# Side-chain preferences of a minibinder for a RimJ/RimL family N-acetyltransferase

The binder covers a surface that combines the exposed face of a helix, a glycine-containing loop, and parts of several strands with a neighboring loop. This surface belongs to the target, a protein N-acetyltransferase of the RimJ/RimL family, and the binder is a helical miniprotein of 67 residues. All structures and binding outcomes described here are computed, and none is measured.

Target sequence: MSRSARSDSSMNDDTPRKRRSVAVDHFTTDRLTAERLREDHLADLVALHRDAEVSRYLGGVRTPEVTRAYLATNMAHWDQHGFGLWTLRTKDGAFAGRAGIRHILVDDVDEVEIAYAFKREFWGQGFASEIATALTDLGLSQLALPSLIGIVYVGNGASRRVLEKSNYQLERSTNRHGEDVVIYRIRQ

Starting binder sequence: QSRKERIAEFLYERYGMSEEEREKLRRLLSQFDFDSFSPRTLREFVEAFLSAKSAEELFRILYALLR

Here is the predicted structure of the unmutated complex.
């Protein structure tokens, strides 16, 4: 613990409350480790985003150039907010996907959404529900966010079931940038 | 003039955007805090934009960046 030599009273203080943002950089679930998104995760994200089935409800297949911008944007979100996307691995180190919580405008309102995408070999095994539960607890409890949302294409039944099982409530339908989606919400 | 406004003006001209396309672009660009971007992050965005061959492809790219 370094002690500050400055005595400025504007309340830049040295209290340990800022440790929350450091504490969320890594976490684990029963079967996954989650690491704050980093530059050296690019190759895994490129491979994930090139998969057409994975990308079906994520705006379609992304080129490496678009994935580089995606990585940079989400690293910037971490720098700005102290949370964002994590890279997910199984306990033996295999890349499984990426997931997180992040700010997004929906109908001109600043919301915080939960998001996740897994490699196809991890589908149908409860990983999405596992990470949704962990992210919801992290967002509402550790980050003290007043609510979280899920933005789901109307036809994405699997993602809707994950949110419902995590106690999100269907709030409304809307059209977002030409796509019909439903908004699910959970409140503190 | 903000970074977002400069980016929008460049893209309007690059793709010959209609007024409807310009409004759609403004709404999509509002999702990003360009003023907080490092020079590297901004460069990655510009490179992604330049890979688009049409306004429609650009909108798909911007939407994918939000997912």
């Amino acid at each position: 613990m370094s002690r500050s030599a400055r005595s400025d009273s504007s309340m830049n203080d040295d209290t340990p409350r800022k440790r929350r943002s450091v504490a969320v950089d890594h976490f684990t679930t029963d079967r996954l480790t989650a690491e704050r998104l980093r530059e050296d995760h690019l190759a895994d994200l490129v491979a994930l985003h090139r998969d057409a089935e994975v990308s079906r409800y994520l705006g379609g297949v992304r080129t490496p150039e678009v994935t580089r911008a995606y990585l940079a944007t989400n690293m910037a979100h971490w720098d700005q907010h102290g949370f964002g996307l994590w890279t997910l691995r199984t306990k033996d180190g295999a890349f499984a996907g990426r997931a997180g919580i992040r700010h997004i405008l929906v109908d001109d309102v600043d919301e915080v959404e939960i998001a996740y995408a897994f490699k196809r070999e991890f589908w149908g095994q409860g990983f999405a529900s596992e990470i949704a539960t962990a992210l919801t607890d992290l967002g509402l409890s550790q980050l003290a966010l007043p609510s979280l949302i899920g933005i789901v294409y109307v036809g994405n039944g699997a993602s809707r079931r994950v949110l419902e099982k995590s106690n999100y409530q269907l709030e409304r339908s809307t059209n977002r940038h030409g796509e019909d989606v439903v908004i699910y919400r959970i409140r503190q | 003039q903000s970074r977002k406004e400069r980016i929008a003006e460049f893209l309007y001209e690059r793709y010959g955007m209609s007024e409807e396309e310009r409004e759609k672009l403004r709404r999509l660009l509002s999702q990003f805090d360009f003023d907080s971007f490092s020079p590297r992050t901004l460069r990655e965005f510009v490179e992604a934009f330049l890979s688009a061959k049409s306004a429609e492809e650009l909108f798909r790219i911007l939407y994918a960046l939000l997912r």

In the starting design, binder helices 3 and 4 lie against the target helix that carries V66, A69, Y70, A72 and T73. Helix 4 and the terminal residue also run along the target loop from L58 to R62. Binder helix 2 reaches target L105 and H177, and the loop after it reaches target Q80. Each trial mutates the best design so far and is compared with it.

## 1. L28E and A64R

The first trial combines L28E with A64R, and the predicted effect is strongly negative. In binder helix 2, L28 rests against target H177, and glutamate keeps this contact while adding a hydrogen bond. In helix 4, arginine retains the packing and backbone hydrogen bond that A64 makes with target R62, and also bonds to the backbone of target G59.

The added bonds do not explain the loss. Placing arginine beside target R62, or partly shielding either new charge from water, may be costly, but the two mutations cannot be separated.

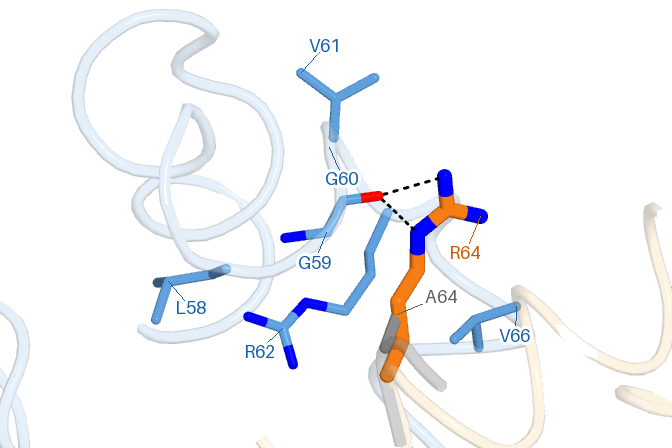
A64R beside target L58 to R62 and V66, with the old side chain in gray, the new one in orange and the target residues in blue. The close-ups each come from a single predicted structure, whose polar contacts are dashed; the text follows the consensus of the predictions, so the two can differ.

## 2. A64W

A64W alone comes out behind the starting design in the prediction. Where alanine contacts only target R62, tryptophan also lies against G59 and V66 and hydrogen bonds to the backbone of G59 and G60. Elsewhere, binder F37 gains contact with target A76, but binder E44 loses its salt bridge to target R68 and binder F45 leaves target T73. The rigid indole may fit only by shifting the binder at the expense of helix 3.

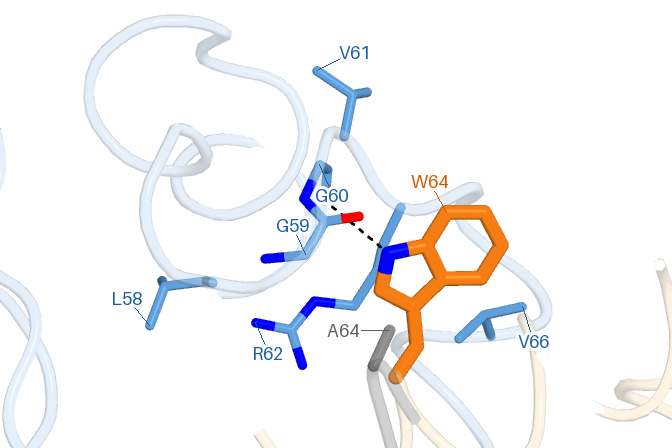
A64W with the target loop from L58 to R62 and target V66.

## 3. I61L and R67D

Together, I61L and R67D are predicted to be deleterious. Binder I61 sits against target V66 from helix 4, whereas leucine, which branches farther from the backbone, only grazes it. At the binder's C terminus, aspartate keeps the contact with target L58 and the backbone bonds to R98 and R102. It gains a bond to the backbone of target G59 but loses the one to Y70. Looser nonpolar packing, the charge reversal, or both could be responsible.

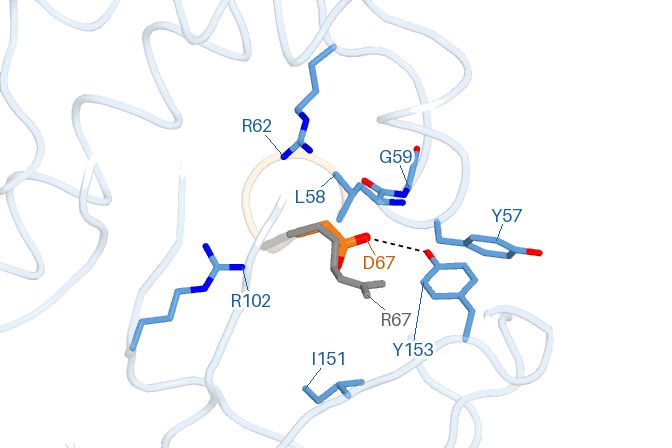
R67D among target Y57, L58, G59, R62, R102, I151 and Y153.

## 4. R27L and R60M

The variant carrying R27L and R60M is inferior by the score. Binder R27, in helix 2, has only a marginal contact with target H177, and leucine makes no lasting contact. Binder R60, in helix 4, donates a hydrogen bond to the backbone of target G59, which methionine cannot replace. This is the clearer structural loss, although the paired change does not establish it as the cause.

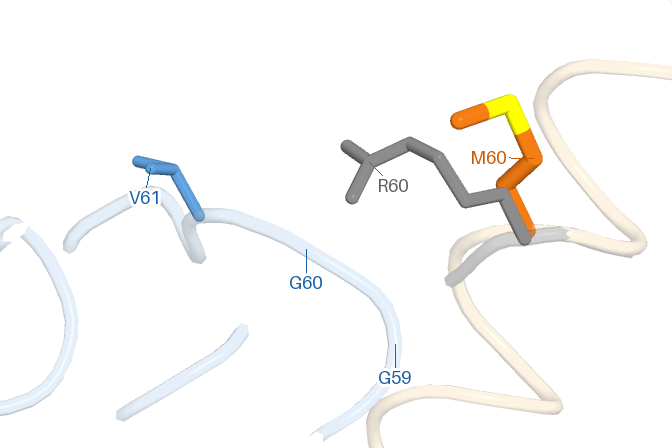
R60M next to target G59, G60 and V61.

## 5. S36E

S36E is predicted to be neutral, and the starting design stays in place. The serine lies in the loop between binder helices 2 and 3, just within reach of target Q80. Glutamate makes no persistent contact with the target, so its charge probably remains in solvent, where it matters little.

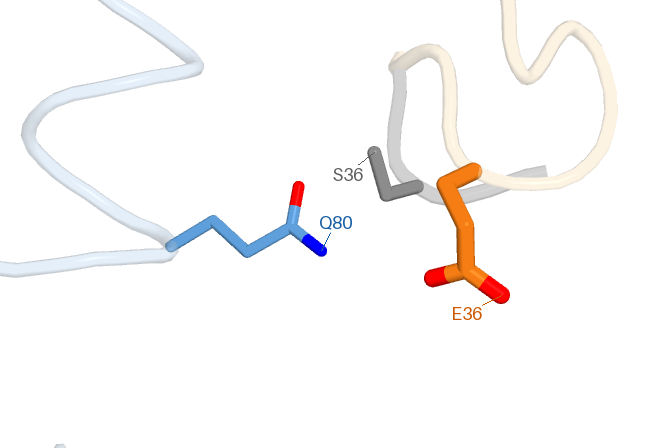
S36E shown with target Q80.

## 6. R60L

On its own, R60L has a negative predicted effect. Like methionine in trial 4, leucine gives up the hydrogen bond to the backbone of target G59 and finds no stable contact in return. This time the loss can be assigned to binder position 60. Glycine-containing loops tend to expose backbone carbonyls, which plausibly favors a long hydrogen-bond donor over a nonpolar side chain.

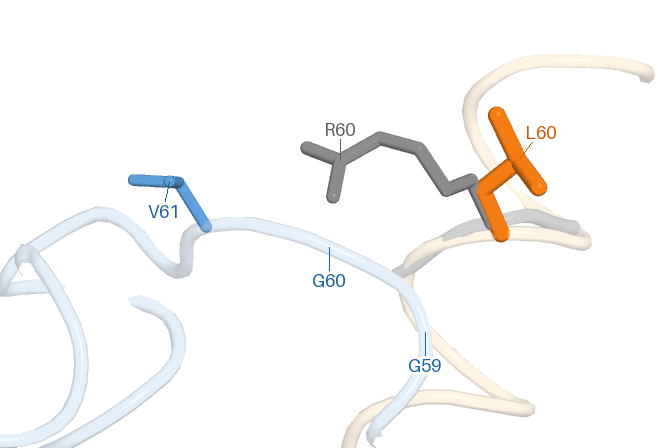
R60L beside target G59, G60 and V61.

## 7. D33N

D33N comes out ahead in the prediction and is carried forward in the best design so far. In the loop after binder helix 2, aspartate and asparagine both hydrogen bond to target Q80, so the mutation removes a charge while preserving shape and partner. Nearby, binder F37 settles against target A76. Binder E44 loses its salt bridge to target R68 and its contacts with A69 and A72.

A neutral amide is easier to withdraw from water than a carboxylate, which may let this loop sit more comfortably on the target helix.

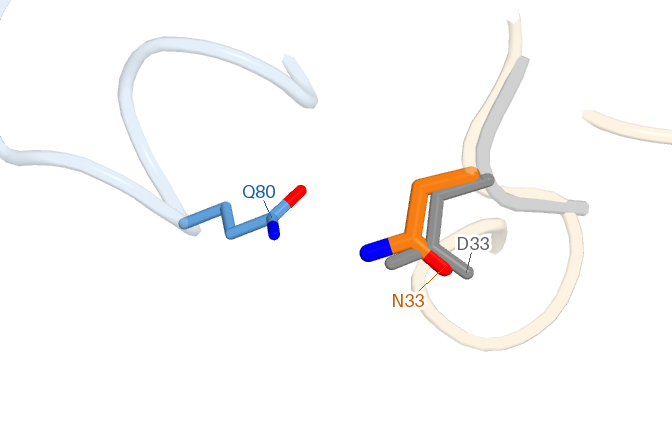
D33N alongside target Q80.

## 8. L65I

L65I is level with the D33N design in the prediction and is not retained. Leucine at this helix 4 position spans target V66, A69 and Y70, while isoleucine keeps only A69. Binder R67 meanwhile gains a contact with target G59 and a hydrogen bond to Y153. The patch appears to tolerate another aliphatic residue of the same size, perhaps because adjustments elsewhere offset the reduced packing.

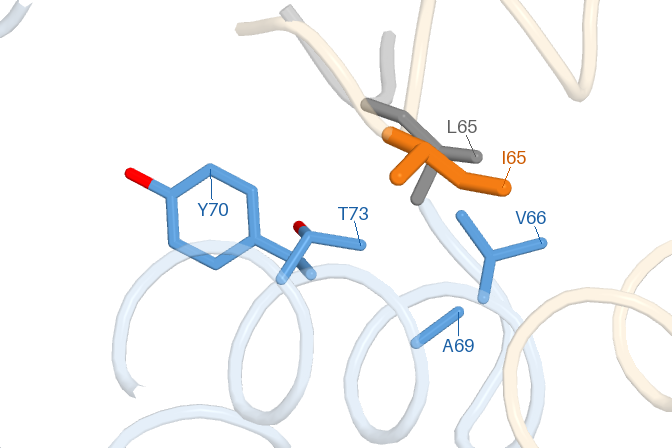
L65I facing target V66, A69, Y70 and T73.

## 9. L28M and A64Q

The combination of L28M and A64Q is predicted to be beneficial, and both mutations join D33N in the best design so far. Methionine lies against target H177, as leucine does. Glutamine keeps alanine's interactions with target R62, adds packing against G59, and hydrogen bonds to the backbone of G59, G60 and V61. Binder Y63 also gains contact with target L58.

A flexible, uncharged amide can both donate and accept hydrogen bonds, so it may suit this loop without the charge of arginine or the bulk of tryptophan. The new contacts center on binder position 64, but the gain belongs to the pair.

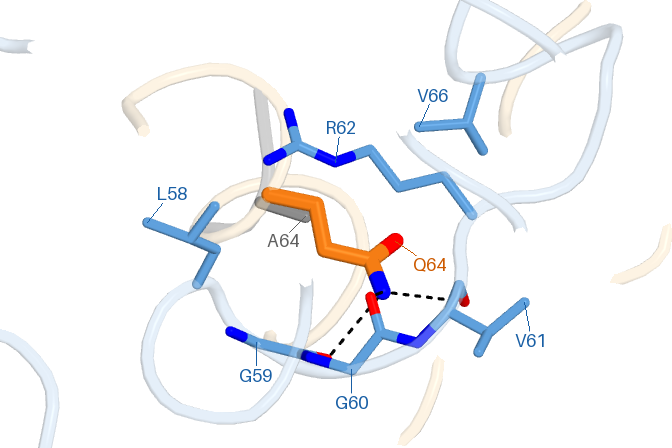
A64Q with target L58, G59, G60, V61, R62 and V66.

## 10. F37D and L65A

With F37D and L65A, the design falls far behind in the prediction. The binder loop residue F37 covers target T73 and A76, and aspartate there has no regular partner. Alanine at binder position 65 scarcely reaches the helix face where leucine meets target V66, A69 and Y70. The bond from binder N33 to target Q80 also disappears, as does the contact of binder A48 with target V66. Both mutations strip nonpolar surface from the same target helix, a likely reason for the loss, though their shares are unknown.

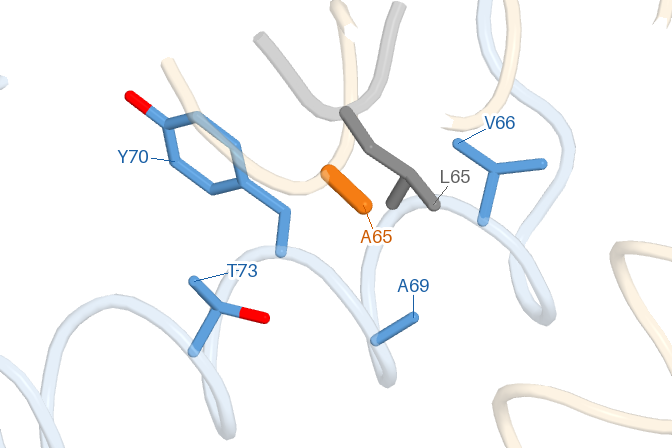
L65A opposite target V66, A69, Y70 and T73.

## 11. Q31N

The predicted effect of Q31N is negligible, so glutamine stays. From binder helix 2, either amide rests against target L105 and hydrogen bonds to its backbone. Shortening the side chain by one methylene preserves both interactions, which suggests that the site allows some latitude in length.

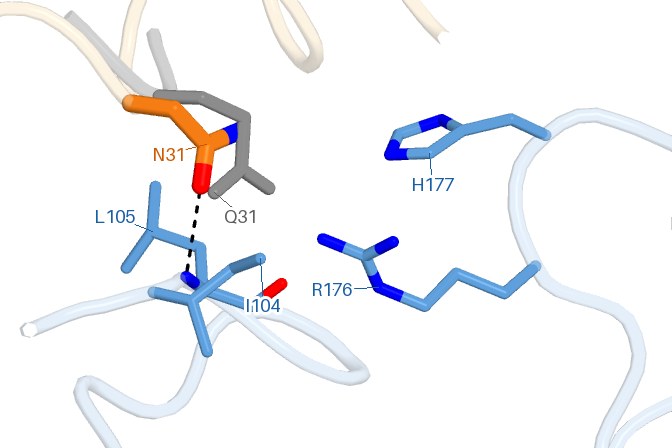
Q31N near target I104, L105, R176 and H177.

## 12. Q31W

Q31W is markedly inferior by the score. Tryptophan touches target L105 and H177 but lacks glutamine's hydrogen bond to the L105 backbone. The adjoining binder loop also loses contacts: N33 no longer bonds to target Q80, and F37 leaves target T73 and A76. Together with trial 11, this suggests that the site suits a modest amide and that a large ring displaces its neighbors.

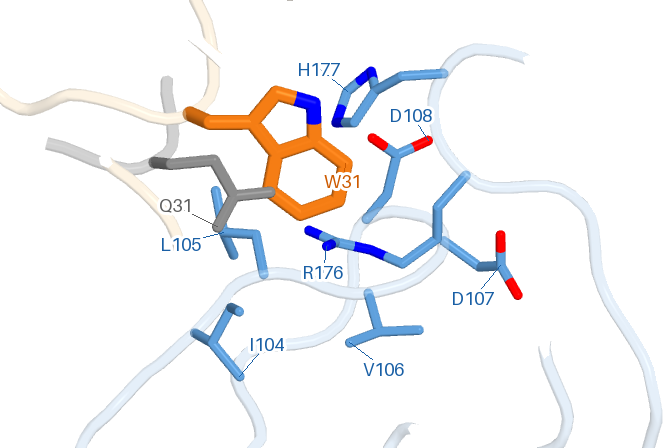
Q31W with target I104 to D108, R176 and H177.

## 13. R40M and E44V

R40M and E44V, both in binder helix 3, are jointly predicted to be neutral and are not kept. Methionine forfeits the salt bridge between binder R40 and target E39. Valine retains the contact that E44 makes with target R68 and extends it to A69 and A72. The added packing may balance the lost ion pair, or both positions may contribute little.

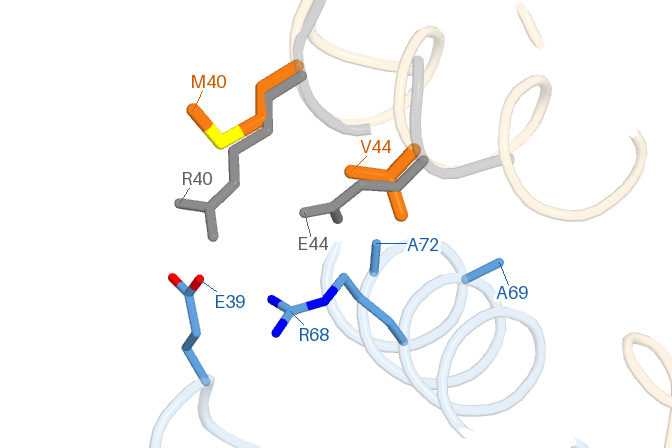
E44V and R40M with target E39, R68, A69 and A72.

## 14. Y63N and R67H

Y63N with R67H comes out about even in the prediction, leaving the best design so far unchanged. In helix 4, binder Y63 lies across target L58, G59, H177 and E179, whereas asparagine only brushes G59 and Y153.

Binder R67 by now forms a salt bridge with target E113 and a bond to the backbone of I151, but also sits near the like charge of R102. Histidine exchanges these for packing and hydrogen bonds with target R6 and Y153, while keeping the backbone bonds to Y70 and R98. The new terminal contacts might compensate for the missing tyrosine ring, but neither mutation is tested alone.

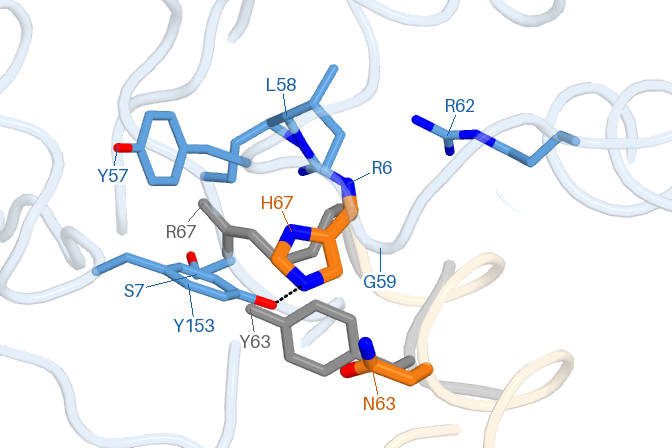
R67H and Y63N among target R6, S7, Y57, L58, G59, R62 and Y153.

## 15. L66T and R67Y

The predicted effect of L66T with R67Y is negative. At the end of binder helix 4, threonine keeps leucine's backbone bond to target R102 and adds hydrogen bonding to target R6. Tyrosine lies against target R6, L58 and Y153 but gives up arginine's interactions with E113 and I151. Unlike histidine in trial 14, it makes no side-chain hydrogen bonds in their place. That difference may matter, as may the lower helix propensity of threonine.

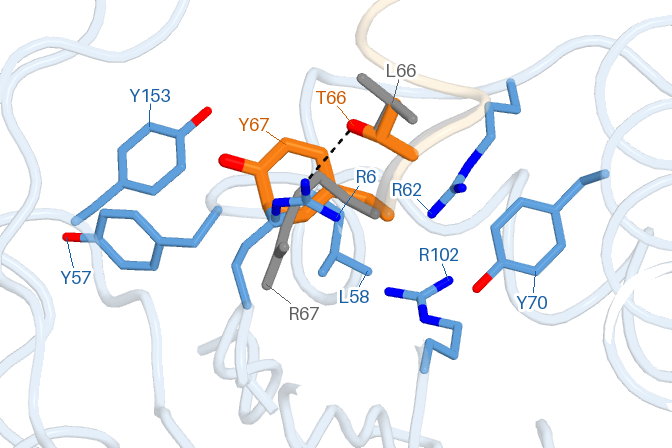
R67Y and L66T with target R6, Y57, L58, R62, Y70, R102 and Y153.

## 16. Q64D

Q64D is predicted to be strongly deleterious. Aspartate retains the packing and backbone bond with target R62 but loses glutamine's hydrogen bonds to the backbone of G59, G60 and V61. Binder Y63 also parts from target L58 and G59. Aspartate is shorter and cannot donate to carbonyls, so it is probably a poor match for this loop despite the positive target R62 nearby. This single mutation shows that the prediction is highly sensitive to binder position 64.

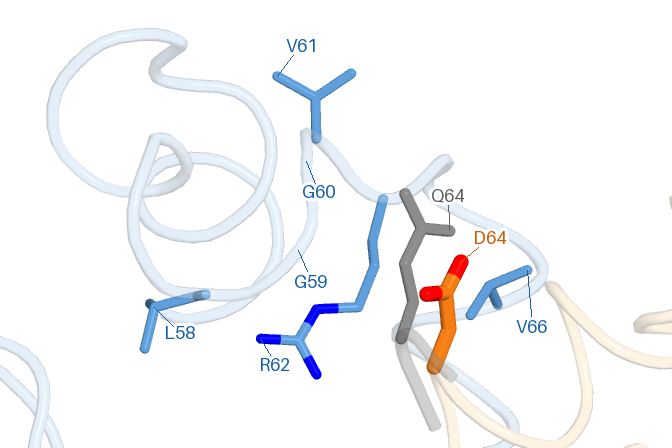
Q64D beside target L58 to R62 and V66.

## The final design and what the target favors

The best design overall is that of trial 9, which carries L28M, D33N and A64Q. It comes out far ahead of the starting design in the prediction, and its interface is modelled with confidence.

Final binder sequence: QSRKERIAEFLYERYGMSEEEREKLRRMLSQFNFDSFSPRTLREFVEAFLSAKSAEELFRILYQLLR

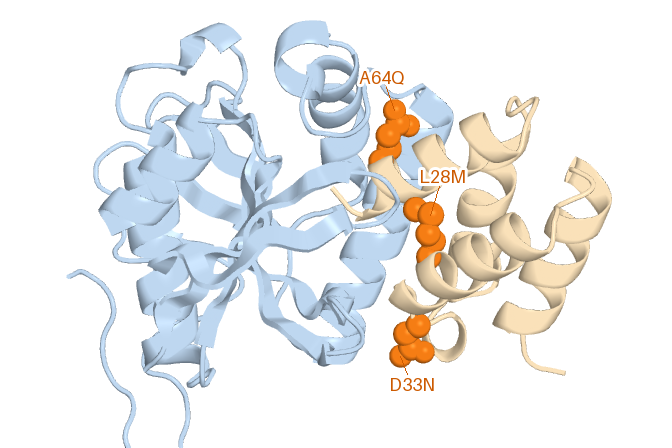
The whole final complex, with the target in pale blue, the binder in pale orange and the side chains that differ from the start as orange spheres.

Along the target loop from G59 to V61, the predictions favor side chains that hydrogen bond to exposed backbone. Arginine at binder position 60 is preferred to a nonpolar replacement. At position 64, the best design has a flexible, neutral glutamine, while designs with tryptophan, aspartate or arginine fare poorly, the last tested only alongside L28E. Extra contacts alone are therefore no guarantee of a predicted gain.

On the target helix from V66 to A76, the predictions favor nonpolar cover from binder F37, I61 and L65. Isoleucine is tolerated at position 65, but shrinking it while placing a charge at 37 is strongly disfavored. Neutral amides suit the neighboring polar sites, with glutamine or asparagine at binder position 31 for the backbone of target L105, and asparagine at 33 for target Q80. A bulky ring at 31 is best avoided. Binder position 28 meets target H177 with methionine in the best design, although its separate contribution is unknown.

Binder positions 36, 40 and 44 appear more permissive in the combinations tried. At the C terminus, the predictions favor keeping L66 and R67, whose backbone bonds to target Y70, R98 and R102. Histidine at 67 is tolerated together with Y63N, whereas the paired changes that put aspartate or tyrosine there are predicted to be deleterious.